# Nanobody design against a four helix bundle protein from Katanobacteria

The target, a four helix bundle protein from Katanobacteria: MLSRQDQLVERLTKFALDCANLLKSLSLTEQNKIYGKQLVRSSSSIGANYVEATVASSKKEFANCVNIARREAKESLYWLNLLRKVSNSTDFIDLVDESEQILRILSAMVKTSKLE

The starting nanobody, numbered sequentially along its chain: QVQLVESGGGSVQAGGSLRLSCAASGETFLFSQMGWFRQAPGKEREGVAALRVGSGRTYYADSVKGRFTVSLDNAKNTVYLQMNSLKPEDTALYYCAATVLASRRYLSPSEYSYWGQGTQVTVSA

Computed backbone of the complex, before any changes:
Amino acid sequence: MLSRQDQLVERLTKFALDCANLLKSLSLTEQNKIYGKQLVRSSSSIGANYVEATVASSKKEFANCVNIARREAKESLYWLNLLRKVSNSTDFIDLVDESEQILRILSAMVKTSKLE
Amino acid sequence: QVQLVESGGGSVQAGGSLRLSCAASGETFLFSQMGWFRQAPGKEREGVAALRVGSGRTYYADSVKGRFTVSLDNAKNTVYLQMNSLKPEDTALYYCAATVLASRRYLSPSEYSYWGQGTQVTVSA
Repeated sequence: MLSRQDQLVERLTKFALDCANLLKSLSLTEQNKIYGKQLVRSSSSIGANYVEATVASSKKEFANCVNIARREAKESLYWLNLLRKVSNSTDFIDLVDESEQILRILSAMVKTSKLE
Repeated sequence: QVQLVESGGGSVQAGGSLRLSCAASGETFLFSQMGWFRQAPGKEREGVAALRVGSGRTYYADSVKGRFTVSLDNAKNTVYLQMNSLKPEDTALYYCAATVLASRRYLSPSEYSYWGQGTQVTVSA
């Protein structure tokens, strides 16, 4: 079994790839191109910032890195909701749910790190 | 170390009800979804009901819609399957399962990483 950190990296990686794959199914409107590019950047940044947290040298540094990942998760949720509205598609419901859960996970980790 | 322990199985007459429980322990923090699966003799394991942790959104096999209800008690780390209007074809070994990686294939056994040992449900005509 993978460690907790490795499991979260894998989950964040899958989220980014799922976002990119869903975007492939959208029509190539100007809105979808612009918002999609933003989603690709923000969704992949969640995992990238969490990976940086895994090599932090202090609990404060860890919390700061995870908080950046948390902000990217919040931004990803914003782009997903925009894409859902402009595409009028229910295909985004699972990714919106996942973005919300990732945000909750990262928020809890930031809170726990600050209490120690 | 994750453990999933099912309980609540047994024998019941057709039309009856049973409630299955699955207690989860260990490192459950990252579970994305949990579900119930079943396997009758000579058949492949199939998804029955699943839920998304967090949102609580539920998914059901067509064969059980309207009869079965899946729910989660986060405080007890326990998922339930309420089975009503039971039929002989519901007879099977029922498994609880969980996974960390989120998947749109909520009822596919291949998407789940953690499994219980199963609890037998037998429905008599």

Every structure and effect described here is predicted, and none rests on a binding measurement.

## The loops around target Asp94

What happens if we make Tyr59Arg in the nanobody's CDR2, together with Arg104Ser and Ser113Ala in CDR3?

Prediction: The modelled interaction gets stronger, and this becomes the working design. Binder Arg104 forms salt bridges with target Asp91 and Asp94, whereas the smaller serine hydrogen bonds to Asp94. Meanwhile, binder Arg52 and Arg57 leave their salt bridges with target Glu98 and Asp97 and converge on Asp94. Removing a competing positive charge may let them in. Neither Arg59 nor Ala113 makes a lasting contact with the target, but the step cannot assign credit to any one change.

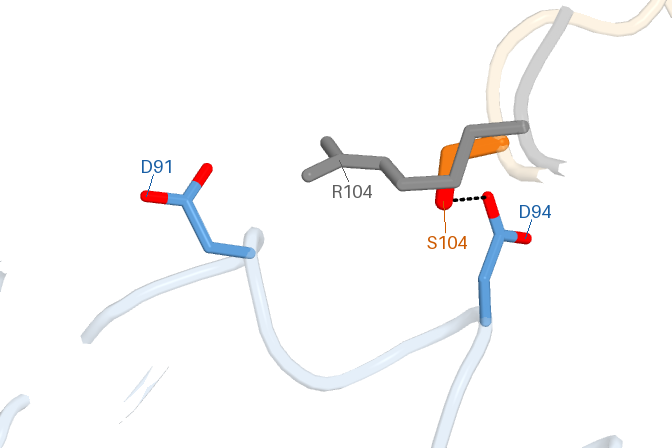
Arg104Ser beside target Asp91 and Asp94, with the old side chain in gray, the new one in orange and target residues in blue. In every panel, a dashed line is a polar contact in that particular model; the text follows the consensus of the predictions, so the two can differ.

How does the working design respond to Arg52Ser and Gly54Asn in CDR2, plus Ser103Asp in CDR3?

Prediction: The variant is predicted to bind far worse. It has no reliable placement on the target, so we can reason only from the old contacts. Serine cannot reproduce the salt bridge from binder Arg52 to target Asp94, a plausible cost. Binder Gly54 and Ser103 merely graze target Gln101 and Lys14, respectively, though their replacements may matter too.

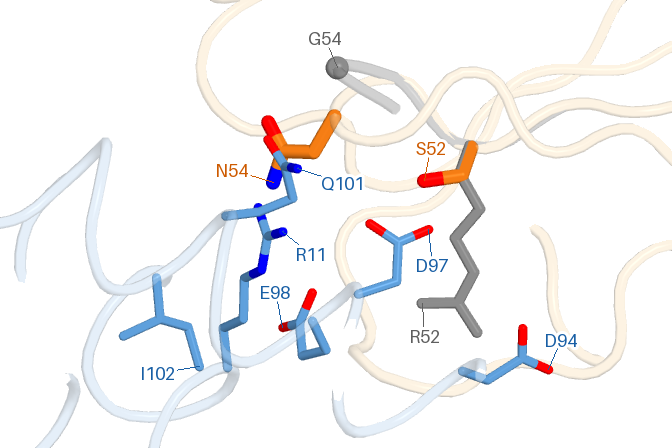
Arg52Ser and Gly54Asn laid onto the working design's pose, near target Asp94, Asp97, Glu98 and Gln101.

What about Leu30Ile in CDR1, Arg52Tyr in CDR2 and Tyr106Phe in CDR3?

Prediction: This combination underperforms badly in silico, with no trustworthy bound arrangement. In the working design, target Asp94 pairs with the charge of binder Arg52 and hydrogen bonds to binder Tyr106. The changes remove both that charge and the Tyr106 hydroxyl. Isoleucine also branches closer to the backbone than leucine, which could disturb the fit against target Arg4, Gln7, Leu8 and Ile105.

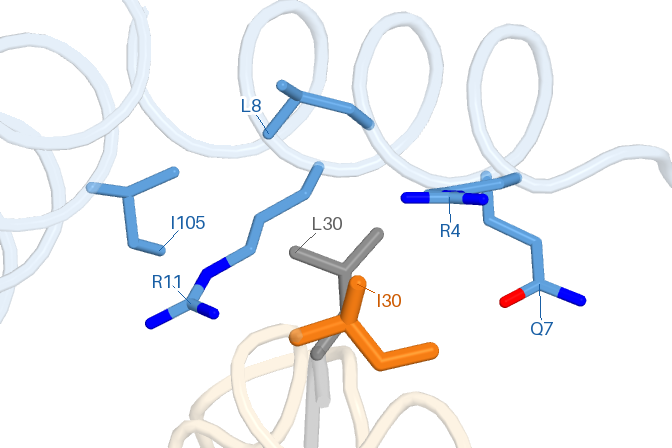
Leu30Ile among target Arg4, Gln7, Leu8, Arg11 and Ile105.

## CDR3 beside target Glu10 and Lys14

Suppose the only change is Leu101Pro, in CDR3. Which way does it go?

Prediction: It is predicted to improve binding, and it joins the working design. Leucine lies against target Glu10, Arg11 and Lys14. Proline keeps Glu10 and Lys14, and binder Gln1 in the framework now meets target Met1. Since the local contact shrinks, the benefit may come from proline's ring holding the loop in a suitable shape.

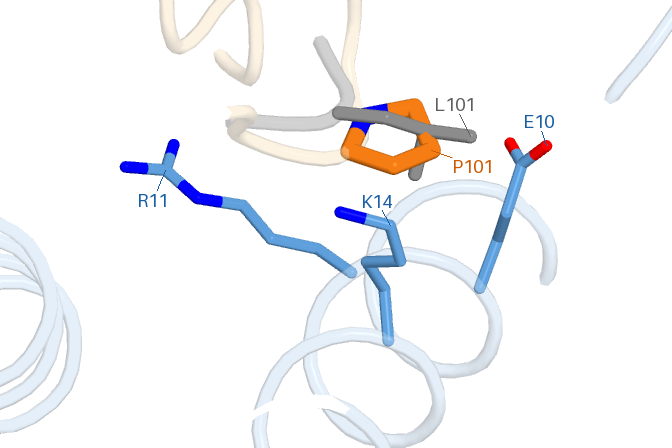
Leu101Pro beside target Glu10, Arg11 and Lys14.

## CDR2 and the helix from target Asp94 to Gln101

What follows from combining Arg52His and Ser55Asn in CDR2 with Tyr106Glu in CDR3?

Prediction: The modelled interaction gets much weaker, and no dependable complex emerges. Histidine is shorter than arginine and mostly neutral, so it is unlikely to keep the salt bridge to target Asp94. Glutamate puts a negative charge where tyrosine hydrogen bonds to that same aspartate. The hydrogen bond from binder Ser55 to target Asp97 is also at stake, and these effects cannot be separated.

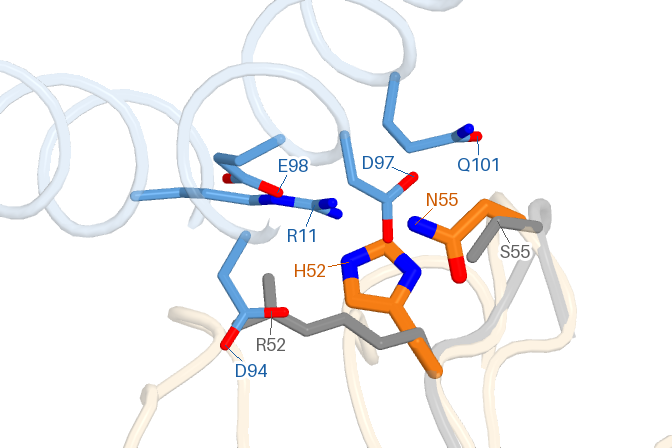
Arg52His and Ser55Asn laid onto the working design's pose, near target Asp94, Asp97, Glu98 and Gln101.

What does the CDR2 change Gly54Asn do on its own?

Prediction: It is predicted to impair binding severely. Where glycine only brushes target Gln101, asparagine rests against it and hydrogen bonds to the target's Asp97 and Arg104. Other contacts shift as well. Binder Phe29, Phe31 and Arg52 gain contacts with target Ile105, Gln101 and Asp97, respectively, while binder Gln1, Leu30 and Ser104 lose theirs with target Met1, Arg4 and Asp94. Making room for the side chain may reseat the nanobody less favorably, despite the new hydrogen bonds.

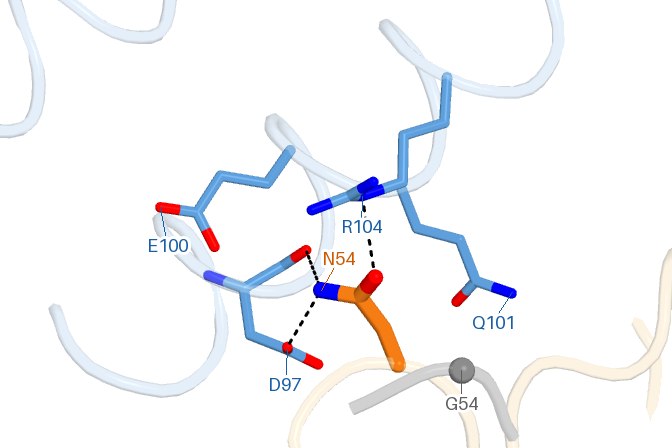
Gly54Asn with target Asp97, Glu100, Gln101 and Arg104.

How do Glu27Phe in CDR1, Gly54Thr in CDR2 and Ser104Asn in CDR3 fare together?

Prediction: They underperform by a wide margin in silico, leaving the binding geometry uncertain. Binder Glu27 forms a salt bridge with target Arg4, which phenylalanine cannot do. Threonine adds a branched side chain at position 54, and asparagine may not match the hydrogen bond from binder Ser104 to target Asp94. Any of these could contribute.

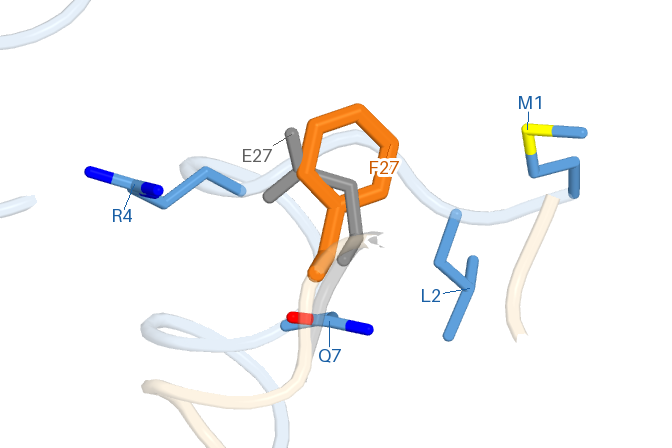
Glu27Phe laid onto the working design's pose, near target Met1, Leu2, Arg4 and Gln7.

And if CDR2 takes a proline, through Gly54Pro alone?

Prediction: The nanobody is predicted to bind much worse. No credible pose remains, and glycine's faint contact with target Gln101 hardly explains so large an effect. Taken with the asparagine result, this suggests that the loop needs glycine's small size, its backbone freedom, or both.

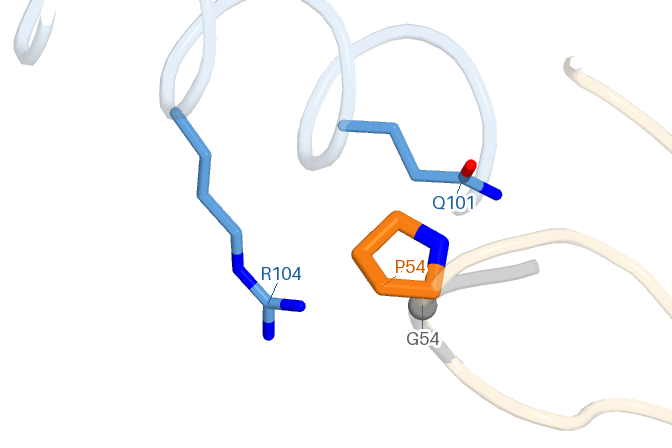
Gly54Pro near target Gln101 and Arg104.

## CDR1 and CDR3 along the target's N-terminal helix

What would you expect from Leu30Phe in CDR1, Gly54Ser in CDR2 and Ser103Arg in CDR3?

Prediction: The modelled interaction weakens sharply, and the variant cannot be placed with confidence. A phenyl ring may be too bulky for leucine's site among target Arg4, Gln7, Leu8 and Ile105, and arginine brings positive charge near target Lys14. Binder Gly54 is replaced again as well, which might be enough by itself.

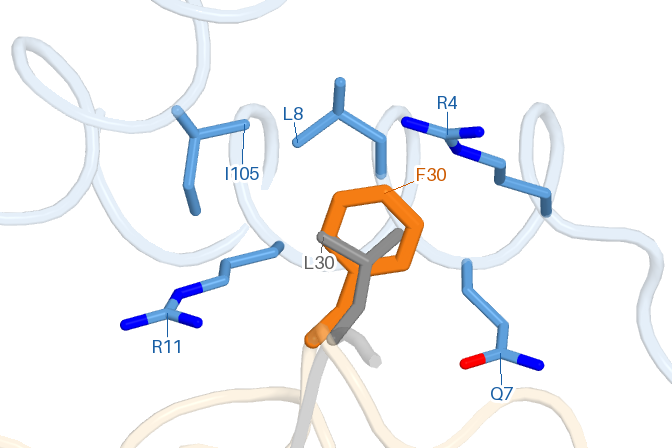
Leu30Phe among target Arg4, Gln7, Leu8, Arg11 and Ile105.

What difference does one extra carbon make, with Val100Leu in CDR3?

Prediction: This change is predicted to impair binding greatly. Valine sits against target Gln7 and Arg11, while the leucine variant yields no reliable complex to inspect. Both side chains are hydrophobic, so the likely issue is shape, with leucine reaching farther than the space allows.

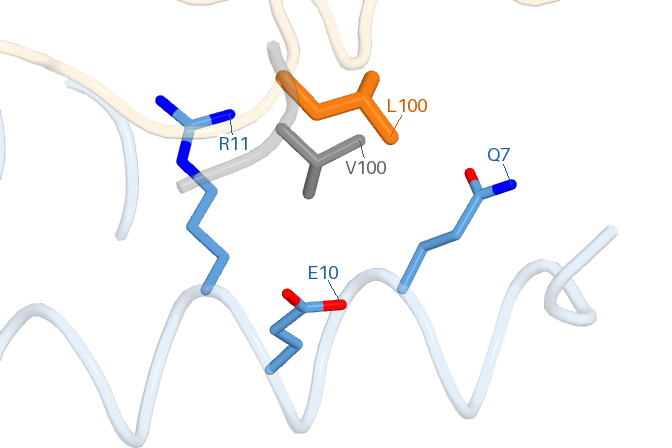
Val100Leu beside target Gln7, Glu10 and Arg11.

Farther along CDR3, what is the effect of Ser103Ala?

Prediction: The variant underperforms in silico, though less severely than Val100Leu. Serine lightly touches target Lys14, and alanine has no persistent contact. Next door, binder Ser104 switches its hydrogen bond from target Asp94 to Lys14, and binder Ala102 loses contact with target Glu98. Binder Phe29 also moves from target Arg4 to Ile105. The Ser103 hydroxyl may therefore help to position its neighbors.

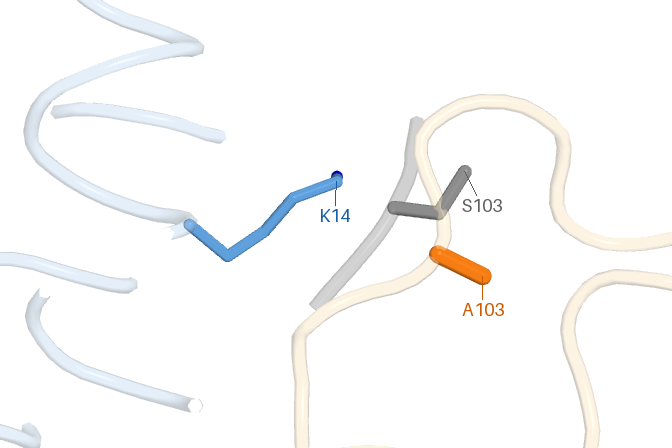
Ser103Ala beside target Lys14.

Where do Phe31Tyr in CDR1 and Pro101Phe and Ala102Leu in CDR3 take the design?

Prediction: It is predicted to bind far worse, with no well-defined pose. In the working design, binder Pro101 rests on target Glu10 and Lys14, while binder Ala102 touches target Glu98 and hydrogen bonds through its backbone to Lys14. Larger residues may crowd this close approach, and any stiffening from proline is lost. Binder Phe31 only skims target Arg11, but its change cannot be ruled out.

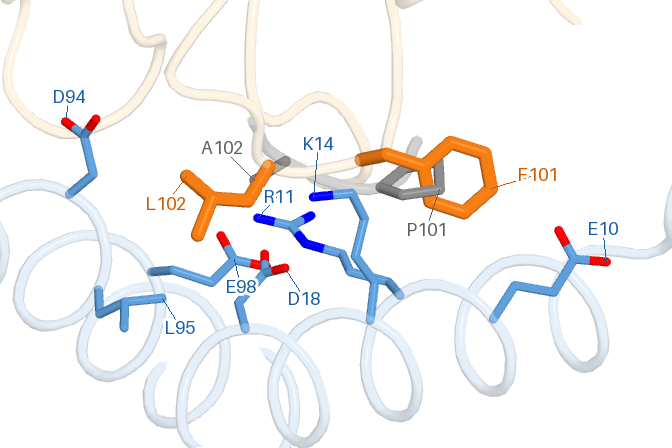
Ala102Leu and Pro101Phe near target Glu10, Arg11, Lys14, Asp94 and Glu98.

What happens when CDR1 becomes more polar through Leu30Gln?

Prediction: The modelled interaction gets far weaker. Leucine nestles among target Arg4, Gln7, Leu8 and Ile105, with a backbone hydrogen bond to Arg11. Glutamine makes only a backbone hydrogen bond to Gln7, and the salt bridge from binder Glu27 to target Arg4 disappears. A polar amide probably suits the greasy surface of Leu8 and Ile105 poorly, which points to binder Leu30 as a hydrophobic anchor.

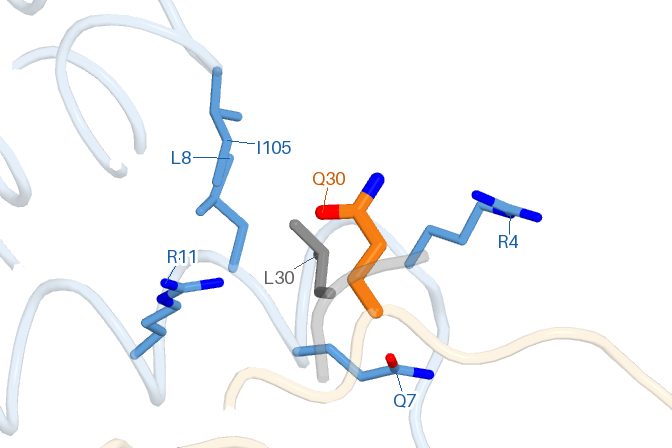
Leu30Gln among target Arg4, Gln7, Leu8, Arg11 and Ile105.

How about Glu27Leu and Phe29Gly in CDR1, along with Tyr106Met in CDR3?

Prediction: In silico, the variant underperforms heavily. Binder Leu27 touches target Gln7 but lacks glutamate's salt bridge to Arg4, and binder Gly29 has no ring to lay against that arginine. Methionine drops tyrosine's contacts with target Asp94, and binder Ser104 lets go of it too. Binder Thr28 gains a backbone hydrogen bond to target Arg4 and binder Arg57 a salt bridge to target Asp97, apparently too little to compensate.

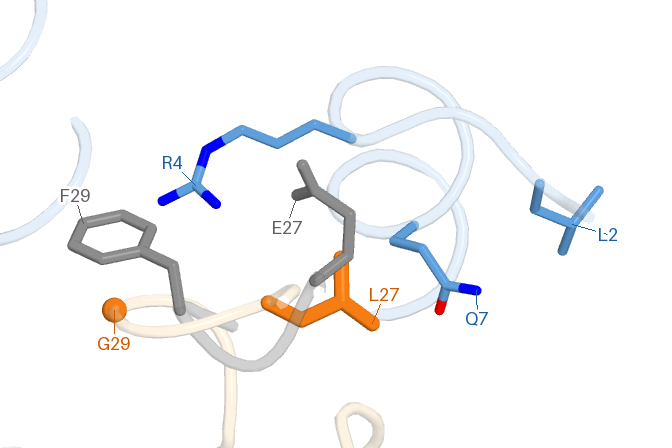
Glu27Leu and Phe29Gly near target Leu2, Arg4 and Gln7.

## CDR2 beside target Ile93

What comes of exchanging a charge for an aromatic ring, with Arg57Tyr in CDR2?

Prediction: The exchange is predicted to impair binding substantially. Arginine lies along target Ile93 and forms a salt bridge with Asp94, whereas tyrosine keeps no regular contact. Binder Arg52 picks up a salt bridge to target Asp97, yet the loss remains large. The site seems to favor arginine's long reach and positive tip.

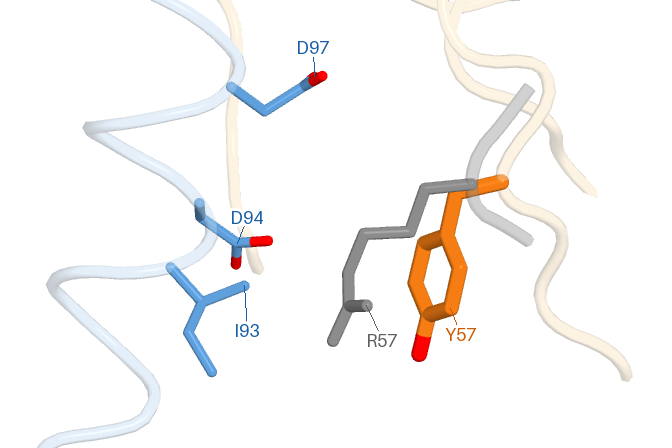
Arg57Tyr beside target Ile93, Asp94 and Asp97.

## The whole interface

The best design carries Tyr59Arg, Leu101Pro, Arg104Ser and Ser113Ala. It is predicted to bind far better than the starting nanobody, and its interface is modelled with confidence.

Its sequence: QVQLVESGGGSVQAGGSLRLSCAASGETFLFSQMGWFRQAPGKEREGVAALRVGSGRTRYADSVKGRFTVSLDNAKNTVYLQMNSLKPEDTALYYCAATVPASSRYLSPSEYAYWGQGTQVTVSA

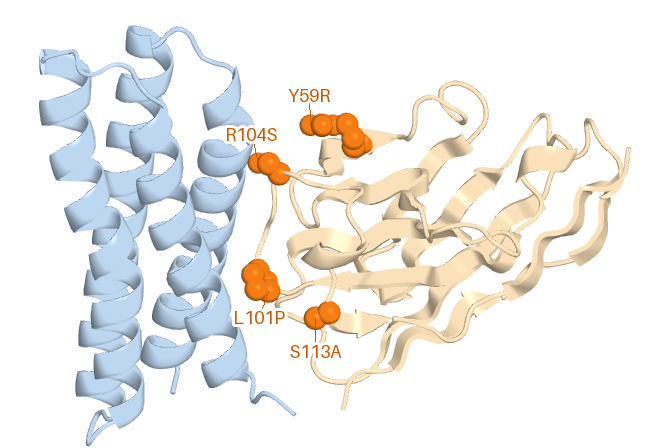
The final complex, with the target in pale blue, the binder in pale orange and side chains that differ from the start as orange spheres.

So what does this target want from a binder? Around its acidic Asp94, the predictions favor arginines at binder positions 52 and 57 and hydroxyls at Ser104 and Tyr106, with Ser55 reaching target Asp97. Of these, only Arg57 is tested alone. In CDR1, they favor leucine at position 30 against target Leu8 and Ile105 and, less certainly, acidic Glu27 and aromatic Phe29 against target Arg4. In CDR3, they favor the compact run of Val100, Pro101, Ala102 and Ser103 along target Gln7 to Lys14.

The predictions argue against a polar residue at binder position 30, extra bulk at 100 to 102, and removing the charges and hydroxyls that face target Asp94. They also favor keeping glycine at binder position 54, even when a replacement offers new hydrogen bonds.